Scientist: The target is a bacterial toxin 24 domain-containing protein from Gammaproteobacteria: MYRADNQGNITSYAVYDSKGMIVKRVDVTGAAHANVSTPHVIEYGRNRLPDGTIRVQSPSTKLAPRPAKSDEIP

The starting antibody Fv is: VH: EVQLVQSGAEVKKPGSSVKVSCKASGGSSSSYFVSWVRQAPGQGLEWMGVILSTSGKTNYAQKFQGRVTITADESTSTAYMELSSLRSEDTAVYYCARADLGGEFRWSWGQGTLVTVSS VL: NFMLTQPHSVSESPGKTVTISCTRSSGRIHANPLQWYQQRPGSAPTTVIYEHSKRPSGVPDRFSGSIDSSSNSASLTISGLKTEDEADYYCQSFGFKLRNSVFGGGTKLTVL

Modelled complex:
């Protein structure tokens, strides 16, 4: 999923694994999150349920964002 | 569904200019961009440049910088590409392609305009 | 800037599956949306995949797109291959700020 502004700049995008579960969101522009300015990355964790299935956590409430690496910026 | 209709084929002399039009119908977004892409006989697709609808900002491939001008008229939903100082190697089919900025980069293509440059 | 590299040609028999690759030379394959276009002889290109894996309405589900972050490449996969799929296929993606676009060199698909 990609979001862009009306100037043609990517403002955010999401990366998914082969099963369609979100891995990370890169916020290229916008407000800081937990005092980390954009561009920043929010990484999503996984839960393994007792039956062996894997569920995406809500890691935005548990993991601090990190600065984006140069190869993560569009 | 956006449909793009381009102006008809043209035969030009070297050193002259050509202006190709691209009229859109059925578009629902006010924020979009139109790219111009050409294809020489037997060759691949070559990007020439783009215009953004809201700002009128353009960006041109370095190869065409100084020879290409892309414009748009929002009142008629028409984009234009003008290529000057034509040479025989500019003989190609010229396409317009449009994408809306509403979170989907789903491209619609015009039918193409053949420009033949011959002495 | 960057390049997108595709094989010049691929061929496969009807009913089989073919995969066409598109490798990005610099920058991350997933950081910008990548599209696939089909062009039949004498016709304008049409979009068969956008944003790596999304299909426009009317494109058969036997067309699929994927990316591989480790090889920095995208793939177009066509299953249940039909003679009508014989065409040139182009990948396309963006560079800096979506205002810079690059096409792959194109792949001629032959259905034997």
């Amino acid at each position: 999923m990609y979001r862009a502004d009306n100037q043609g700049n990517i403002t955010s995008y999401a990366v998914y694994d082969s099963k369609g579960m979100i891995v990370k969101r890169v916020d290229v522009t916008g407000a800081a999150h937990a005092n980390v300015s954009t561009p920043h990355v929010i990484e999503y964790g996984r839960n393994r349920l007792p039956d062996g299935t894997i569920r995406v956590q809500s890691p935005s409430t548990k993991l601090a964002p990190r600065p984006a690496k140069s190869d993560e910026i569009p | 569904e956006v449909q793009l209709v381009q102006s008809g084929a043209e035969v030009k002399k070297p050193g002259s200019s050509v202006k190709v039009s691209c009229k859109a119908s059925g578009g629902s977004s006010s924020s979009y961009f139109v790219s111009w892409v050409r294809q020489a006989p037997g060759q691949g697709l070559e990007w020439m440049g783009v215009i953004l609808s809201t700002s009128g900002k353009t960006n041109y491939a370095q190869k065409f910088q100084g020879r290409v001008t892309i414009t748009a008229d929002e009142s008629t939903s028409t984009a234009y590409m003008e290529l000057s100082s034509l040479r025989s190697e500019d003989t190609a089919v010229y396409y317009c392609a449009r994408a809306d900025l509403g979170g989907e980069f789903r491209w619609s293509w015009g039918q193409g305009t053949l420009v033949t440059v011959s002495s | 800037n960057f390049m997108l590299t595709q094989p010049h040609s691929v061929s496969e028999s009807p009913g089989k599956t073919v995969t066409i690759s598109c490798t990005r030379s610099s920058g991350r394959i997933h950081a910008n949306p990548l599209q696939w276009y089909q062009q039949r002889p004498g016709s304008a290109p049409t979009t068969v995949i956008y944003e790596h894996s999304k299909r426009p309405s009317g494109v058969p589900d036997r067309f699929s797109g994927s990316i591989d972050s480790s090889s920095n490449s995208a793939s177009l996969t066509i299953s249940g291959l039909k003679t009508e799929d014989e065409a040139d296929y182009y990948c396309q993606s963006f560079g800096f700020k979506l205002r810079n676009s690059v096409f792959g060199g194109g792949t001629k698909l032959t259905v034997l």

Where do they meet?

Colleague: Every structure and binding outcome here is computed, not measured. Numbering runs sequentially along each chain. Target Tyr2 is surrounded by light-chain His30, Pro33, Glu51 and His52 and heavy-chain Phe105. The heavy chain also covers the target's Asn6 and Gln7 loop, while the light chain reaches target Tyr13, Val15 and Asp71.

Scientist: Light-chain Arg28 rests against target Asp71. Is the R28M design predicted to bind more strongly?

Colleague: No, it appears comparable, so the baseline stays. Met28 touches target Asp71 and Glu72 and forms a backbone hydrogen bond with Asp71, perhaps only making up for the lost charge attraction.

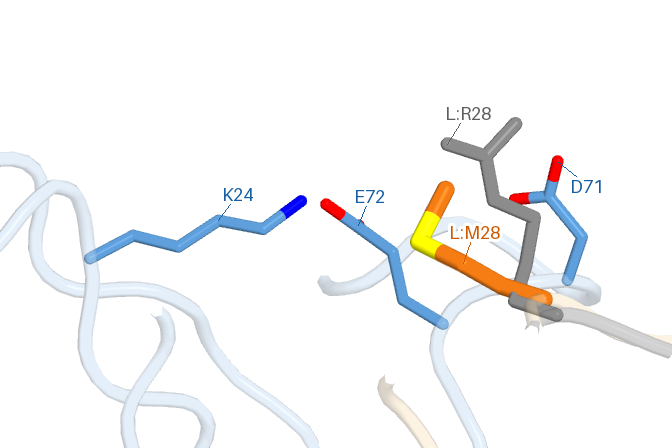
Light-chain R28M beside target Lys24, Asp71 and Glu72, with the old side chain gray, the new orange and the target blue. Only one of the repeated predictions is pictured each time, with dashes for its possible hydrogen bonds; a bond that most other predictions lack is treated as absent in the text.

Scientist: Heavy-chain Ser55 grazes target Gln7, heavy-chain Phe105 contacts target Tyr2 and Ala4, and light-chain Glu51 meets that tyrosine. Would binding be better or worse after heavy-chain S55N and F105I with light-chain E51W?

Colleague: Worse, by prediction, and no reliable pose emerges. Tryptophan may crowd target Tyr2, but no mutation is isolated.

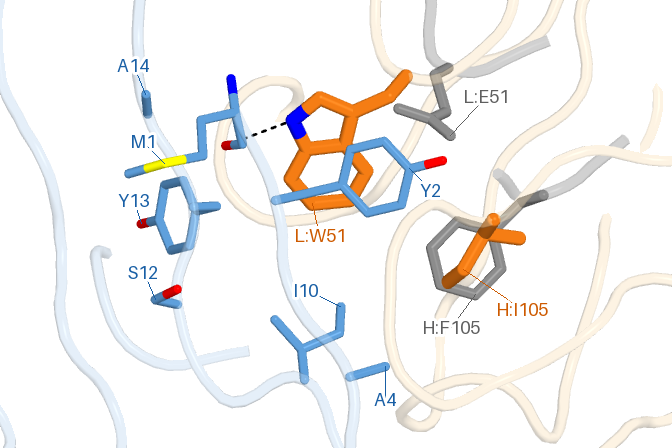
Light-chain E51W and heavy-chain F105I near target Tyr2 and Ala4.

Scientist: Light-chain Leu98 lies against target Gly8 and Ile10. If we swap in L98I with heavy-chain F105V, does the antibody hold on differently?

Colleague: Yes, it is predicted to lose hold, with its placement uncertain. Both replacements branch near the backbone and may fit less well.

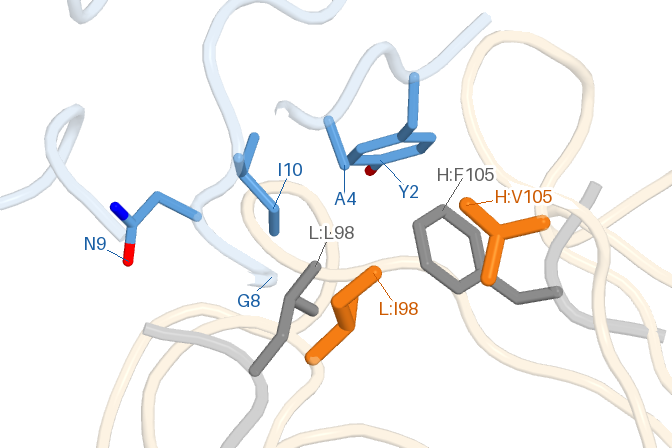
Light-chain L98I and heavy-chain F105V near target Tyr2, Ala4, Gly8 and Ile10.

Scientist: Light-chain Ala31 touches target Tyr13, and light-chain His52 hydrogen-bonds to target Tyr2. Are A31V and H52F, with heavy-chain S55N, predicted to strengthen binding?

Colleague: No, it appears weaker, without a dependable pose. Phenylalanine cannot make histidine's side-chain hydrogen bond, which could contribute.

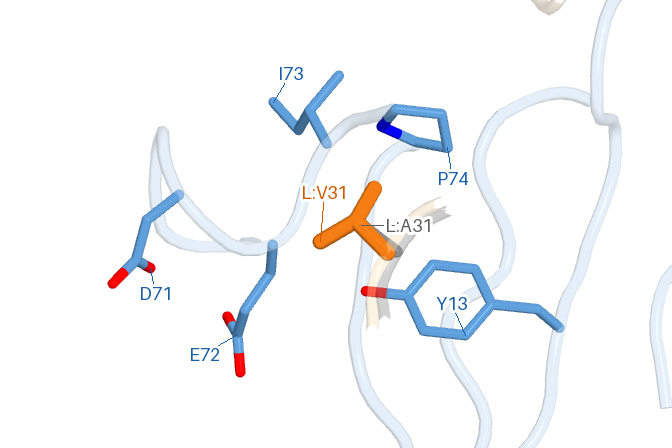
Light-chain A31V, overlaid on the baseline pose, near target Tyr13, Glu72 and Pro74.

Scientist: Light-chain Pro33 also sits against target Tyr2. Would binding be better or worse after light-chain A31M, P33V and H52V?

Colleague: Worse, the prediction suggests. The contacts are unresolved, though replacing two of that tyrosine's neighbors may disturb its pocket.

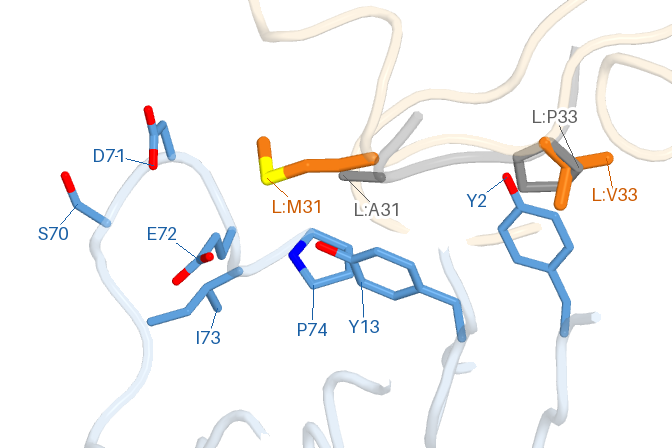
Light-chain A31M and P33V near target Tyr2, Tyr13 and Glu72.

Scientist: If light-chain A31G and P33F replace those contacts with target Tyr13 and Tyr2, does the hold change?

Colleague: Yes, the modelled hold weakens, and the pose is unclear. Glycine might loosen the loop, or phenylalanine might be too bulky.

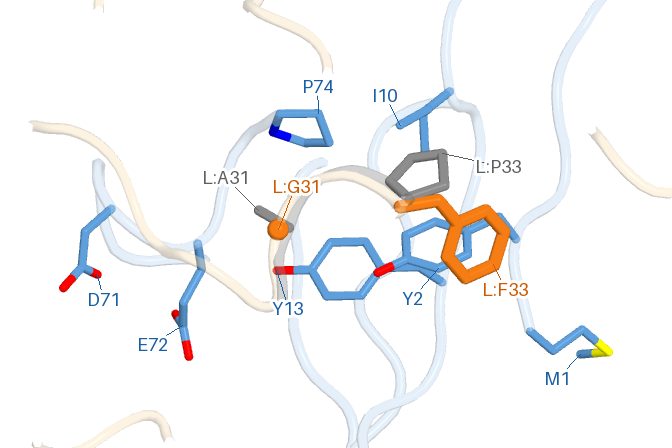
Light-chain A31G and P33F, overlaid on the baseline pose, near target Tyr2 and Tyr13.

Scientist: Light-chain His30 contacts target Tyr13 and Val15, and its backbone bonds to target Tyr2. Light-chain Lys97 touches target Asn9. Is a design with light-chain H30R, P33L and K97T predicted to bind more strongly?

Colleague: No, it appears to bind more weakly. There is no trustworthy pose to explain why, though losing proline's rigidity is again a possibility.

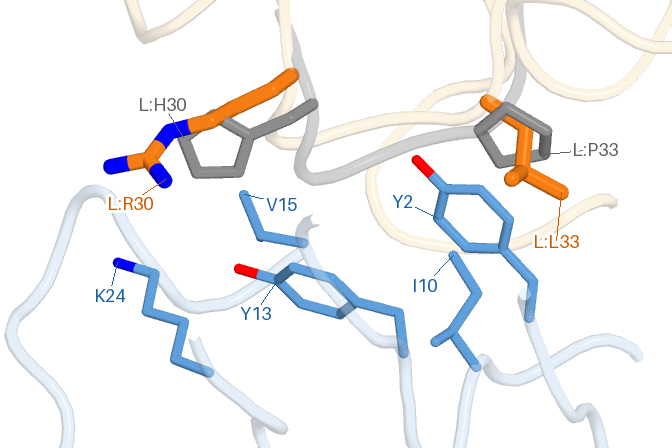
Light-chain H30R and P33L, overlaid on the baseline pose, near target Tyr2, Tyr13 and Val15.

Scientist: Light-chain Ser53 has no lasting target contact. Would binding be better or worse after S53I?

Colleague: Better, by prediction, and this becomes the baseline. Ile53 makes no consistent contact either, so the contacts leave the gain unexplained.

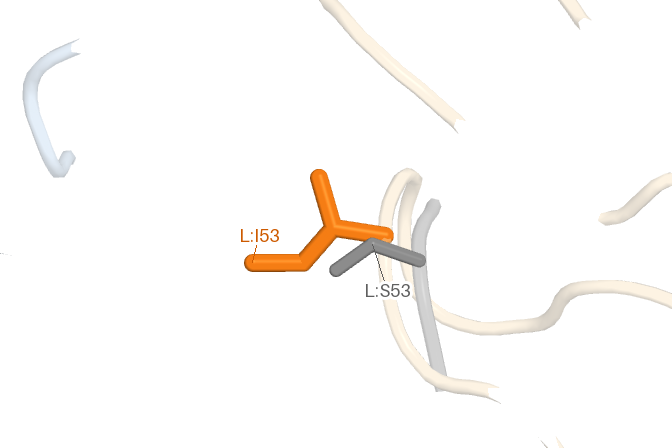
Light-chain S53I, with no target residue close enough to draw.

Scientist: Now light-chain His30 meets target Tyr2 and Val15, light-chain Ala31 only brushes the target, and heavy-chain Phe105 still contacts target Tyr2 and Ala4. Do light-chain H30F and A31V with heavy-chain F105L change the hold?

Colleague: Yes, the antibody is predicted to hold on better, and all three join the baseline. Phe30 keeps the backbone bond to target Tyr2 and contacts target Tyr13, Val15, Lys24 and Glu72. Val31 reaches target Glu72 and Pro74, Leu105 stays against target Tyr2, and light-chain Ile53 now meets target Tyr16. Broader nonpolar packing plausibly helps, though the credit belongs to the set.

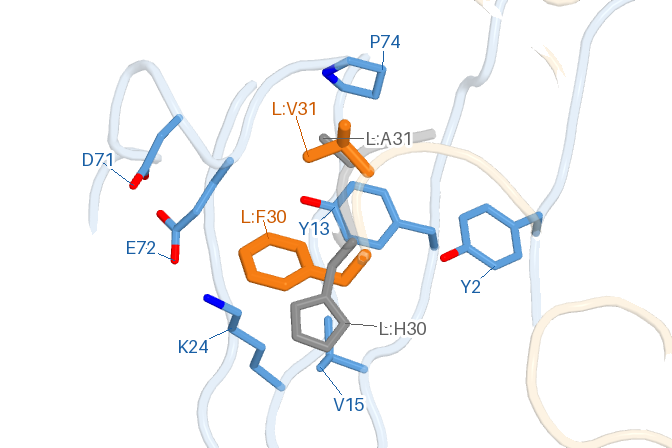
Light-chain H30F and A31V among target Tyr13, Val15, Lys24, Glu72 and Pro74.

Scientist: In the light chain, Arg28 now forms a salt bridge with target Asp71, Asn32 skims target Tyr2 and Ile10, and Arg99 hydrogen-bonds to target Gln7's backbone. Are R28K, N32H and R99K predicted to strengthen binding?

Colleague: No, it appears comparable, and the baseline stands. His32 gains target Pro74, Lys28 touches target Asp71 without the salt bridge, and Lys99 loses steady contact. These changes may cancel.

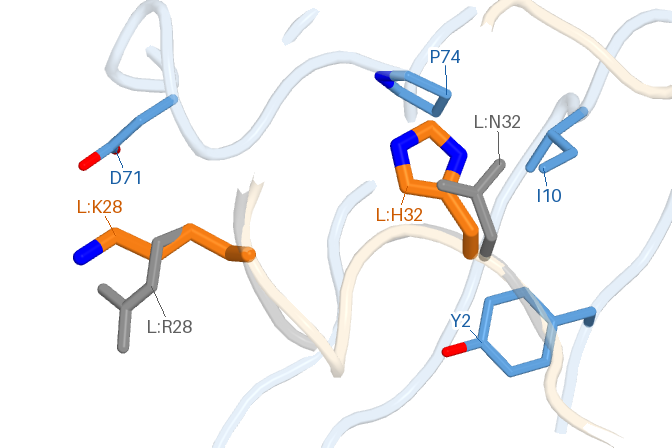
Light-chain N32H and R28K near target Tyr2, Asp71 and Pro74.

Scientist: Light-chain Lys54 hardly reaches target Met1. Would binding be better or worse after light-chain R28K, N32H and K54R?

Colleague: Neither, it is expected to be similar, so none is kept. Arg54 remains marginal, and the contact with target Pro74 may again just offset the lost salt bridge.

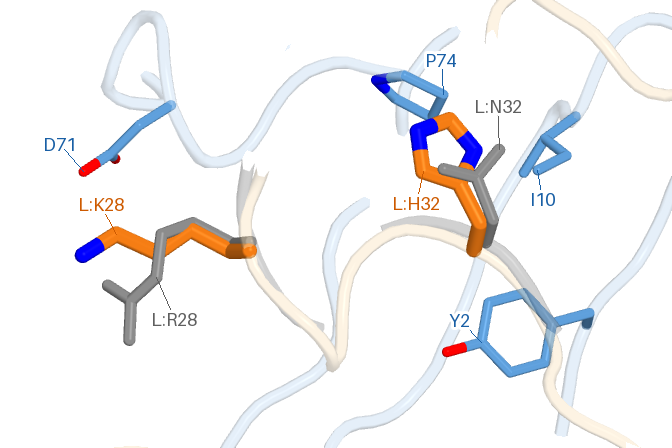
Light-chain N32H and R28K beside target Ile10, Asp71 and Pro74.

Scientist: Light-chain Arg28, Pro33 and Ile53 contact target Asp71, Tyr2 and Tyr16, respectively. With R28G, P33L and I53V, is the hold any different?

Colleague: Yes, the predicted hold is far weaker, with no reliable pose. Glycine cannot form the salt bridge, and removing proline as well may leave the loop too flexible.

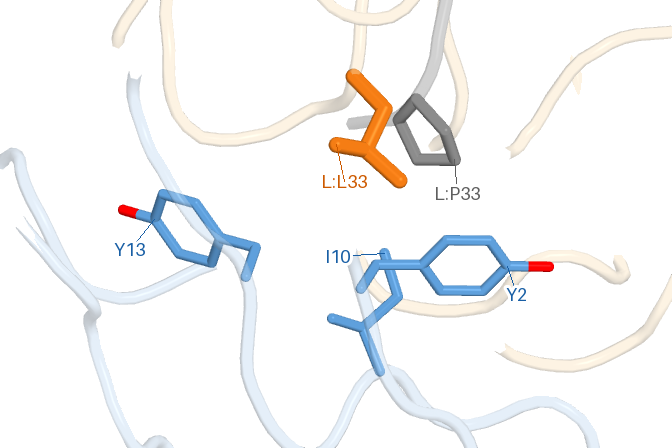
Light-chain P33L near target Tyr2, Ile10 and Tyr13.

Scientist: Heavy-chain Gly102 grazes target Ala4, while light-chain Leu98 covers target Gly8 and Ile10. Is G102Q with L98N predicted to bind more strongly?

Colleague: No, it appears weaker. Neither new residue keeps a steady contact. Polar asparagine probably suits that nonpolar patch poorly, although the glutamine could also matter.

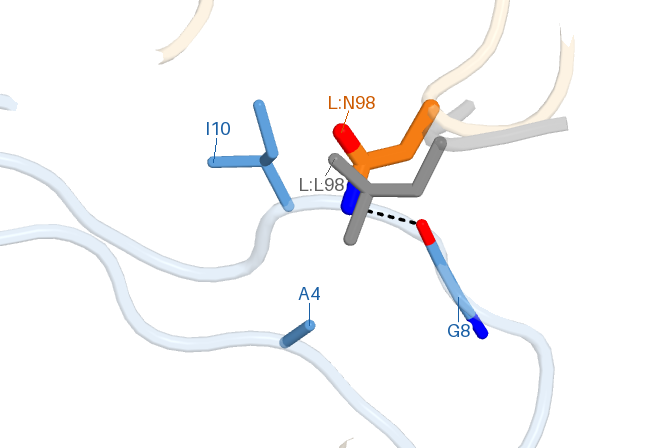
Light-chain L98N near target Ala4, Gly8 and Ile10.

Scientist: Light-chain His52 touches and hydrogen-bonds to target Tyr2, while heavy-chain Phe33 and light-chain Gly95 lack stable target contacts. Would binding be better or worse after H52D, F33L and G95V?

Colleague: Better, as computed, making this the baseline. Asp52 keeps both interactions, and its carboxylate may accept the hydrogen bond more effectively. Leu33 and Val95 still lack stable contacts but could reshape the loops. Light-chain Asn32 gains a backbone bond to target Tyr2, while light-chain Arg99 loses its bond to target Gln7.

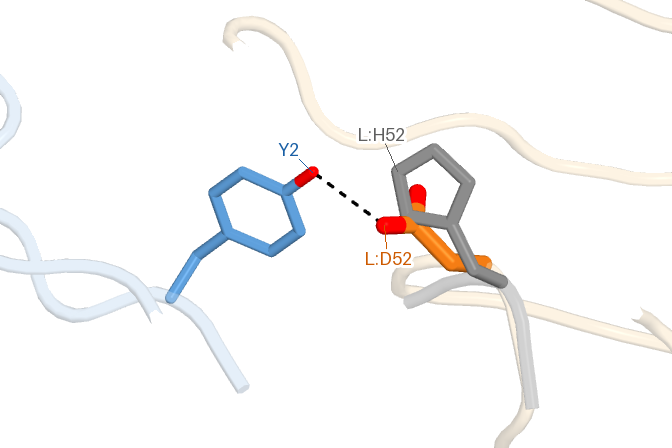
Light-chain H52D beside target Tyr2.

Scientist: Heavy-chain Leu105 now contacts target Ala4. Light-chain Arg28 pairs with target Asp71, and light-chain Glu51 touches target Tyr2 and bonds to its backbone. Do L105I, R28F and E51D alter the hold?

Colleague: Yes, it is predicted to weaken greatly. Ile105 shifts to target Arg3, and Phe28 touches target Asp71 with no salt bridge. Asp51 keeps the hydrogen bond but lies against target Met1 instead of Tyr2. Heavy-chain Leu101 also loses target Asn6. Lost charge pairing and altered fit may both contribute.

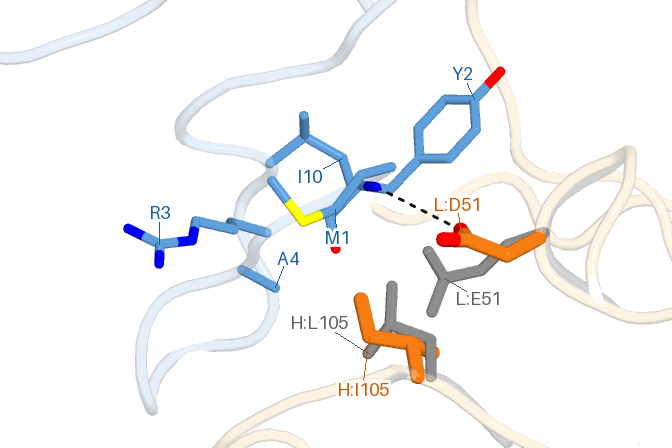
Heavy-chain L105I and light-chain E51D near target Met1, Tyr2, Arg3 and Ala4.

Scientist: Light-chain Arg28 has its salt bridge, and light-chain Asn32 its backbone bond to target Tyr2. Are R28K and N32H alone predicted to strengthen binding?

Colleague: Yes, it appears stronger, and both are kept. His32 retains that bond and adds target Pro74, while Lys28 touches target Asp71 without the bridge. The pair's earlier neutral outcomes involve a different baseline and a third mutation, so its benefit seems to depend on context.

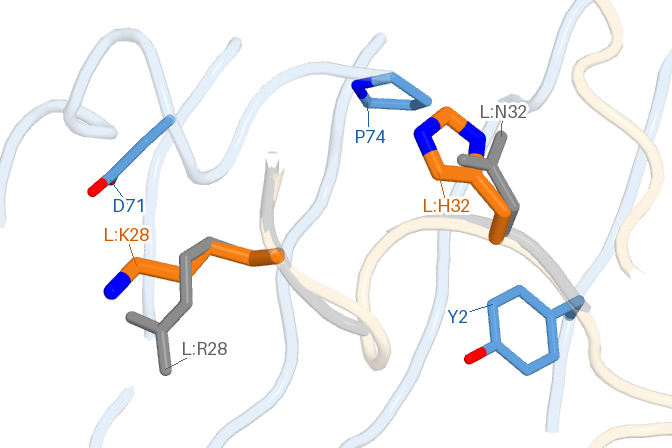
Light-chain N32H and R28K beside target Tyr2, Asp71 and Pro74.

Scientist: Which design is best overall?

Colleague: That one, with heavy-chain F33L and F105L and light-chain R28K, H30F, A31V, N32H, H52D, S53I and G95V. It has a confidently modelled interface and is predicted to bind far better than the start: VH: EVQLVQSGAEVKKPGSSVKVSCKASGGSSSSYLVSWVRQAPGQGLEWMGVILSTSGKTNYAQKFQGRVTITADESTSTAYMELSSLRSEDTAVYYCARADLGGELRWSWGQGTLVTVSS VL: NFMLTQPHSVSESPGKTVTISCTRSSGKIFVHPLQWYQQRPGSAPTTVIYEDIKRPSGVPDRFSGSIDSSSNSASLTISGLKTEDEADYYCQSFVFKLRNSVFGGGTKLTVL

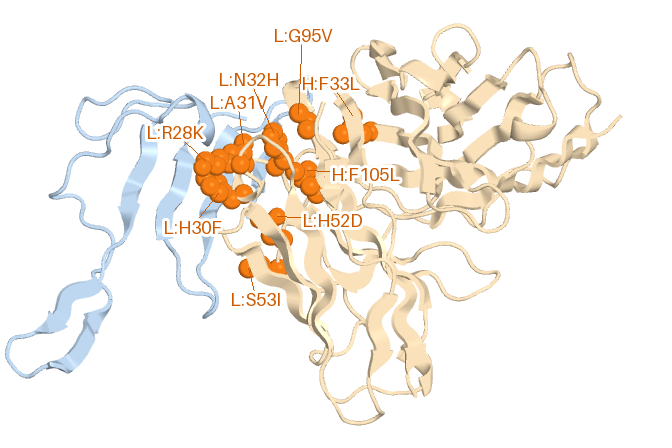
The whole final complex, with the target pale blue, the antibody pale orange and mutated side chains as orange spheres.

Scientist: What does this target want from a binder?

Colleague: The predictions favor enclosing target Tyr2. The light chain does this with backbone hydrogen bonds from positions 30 and 32, proline at 33, and hydrogen-bonding acidic residues at 51 and 52, with Glu51 also pairing with target Arg3. Heavy-chain Leu105 adds packing against target Tyr2 and Ala4.

Around that center, they favor light-chain residues that supply packing: an aromatic at 30 for target Tyr13 and Val15, Val31 and His32 for target Pro74, Ile53 for target Tyr16, and Phe96 for target Ala4, Gly8 and Ile10. A long side chain at light-chain 28 suits target Asp71, with the salt bridge apparently optional. Heavy-chain Leu52, Thr54 and Leu101 cover target Asn6 and Gln7.

They disfavor replacing light-chain Pro33, Glu51 or Leu98, putting nonpolar residues at light-chain 52, or using valine or isoleucine at heavy-chain 105. Each of those warnings comes from combined mutations, so the individual blame remains an inference.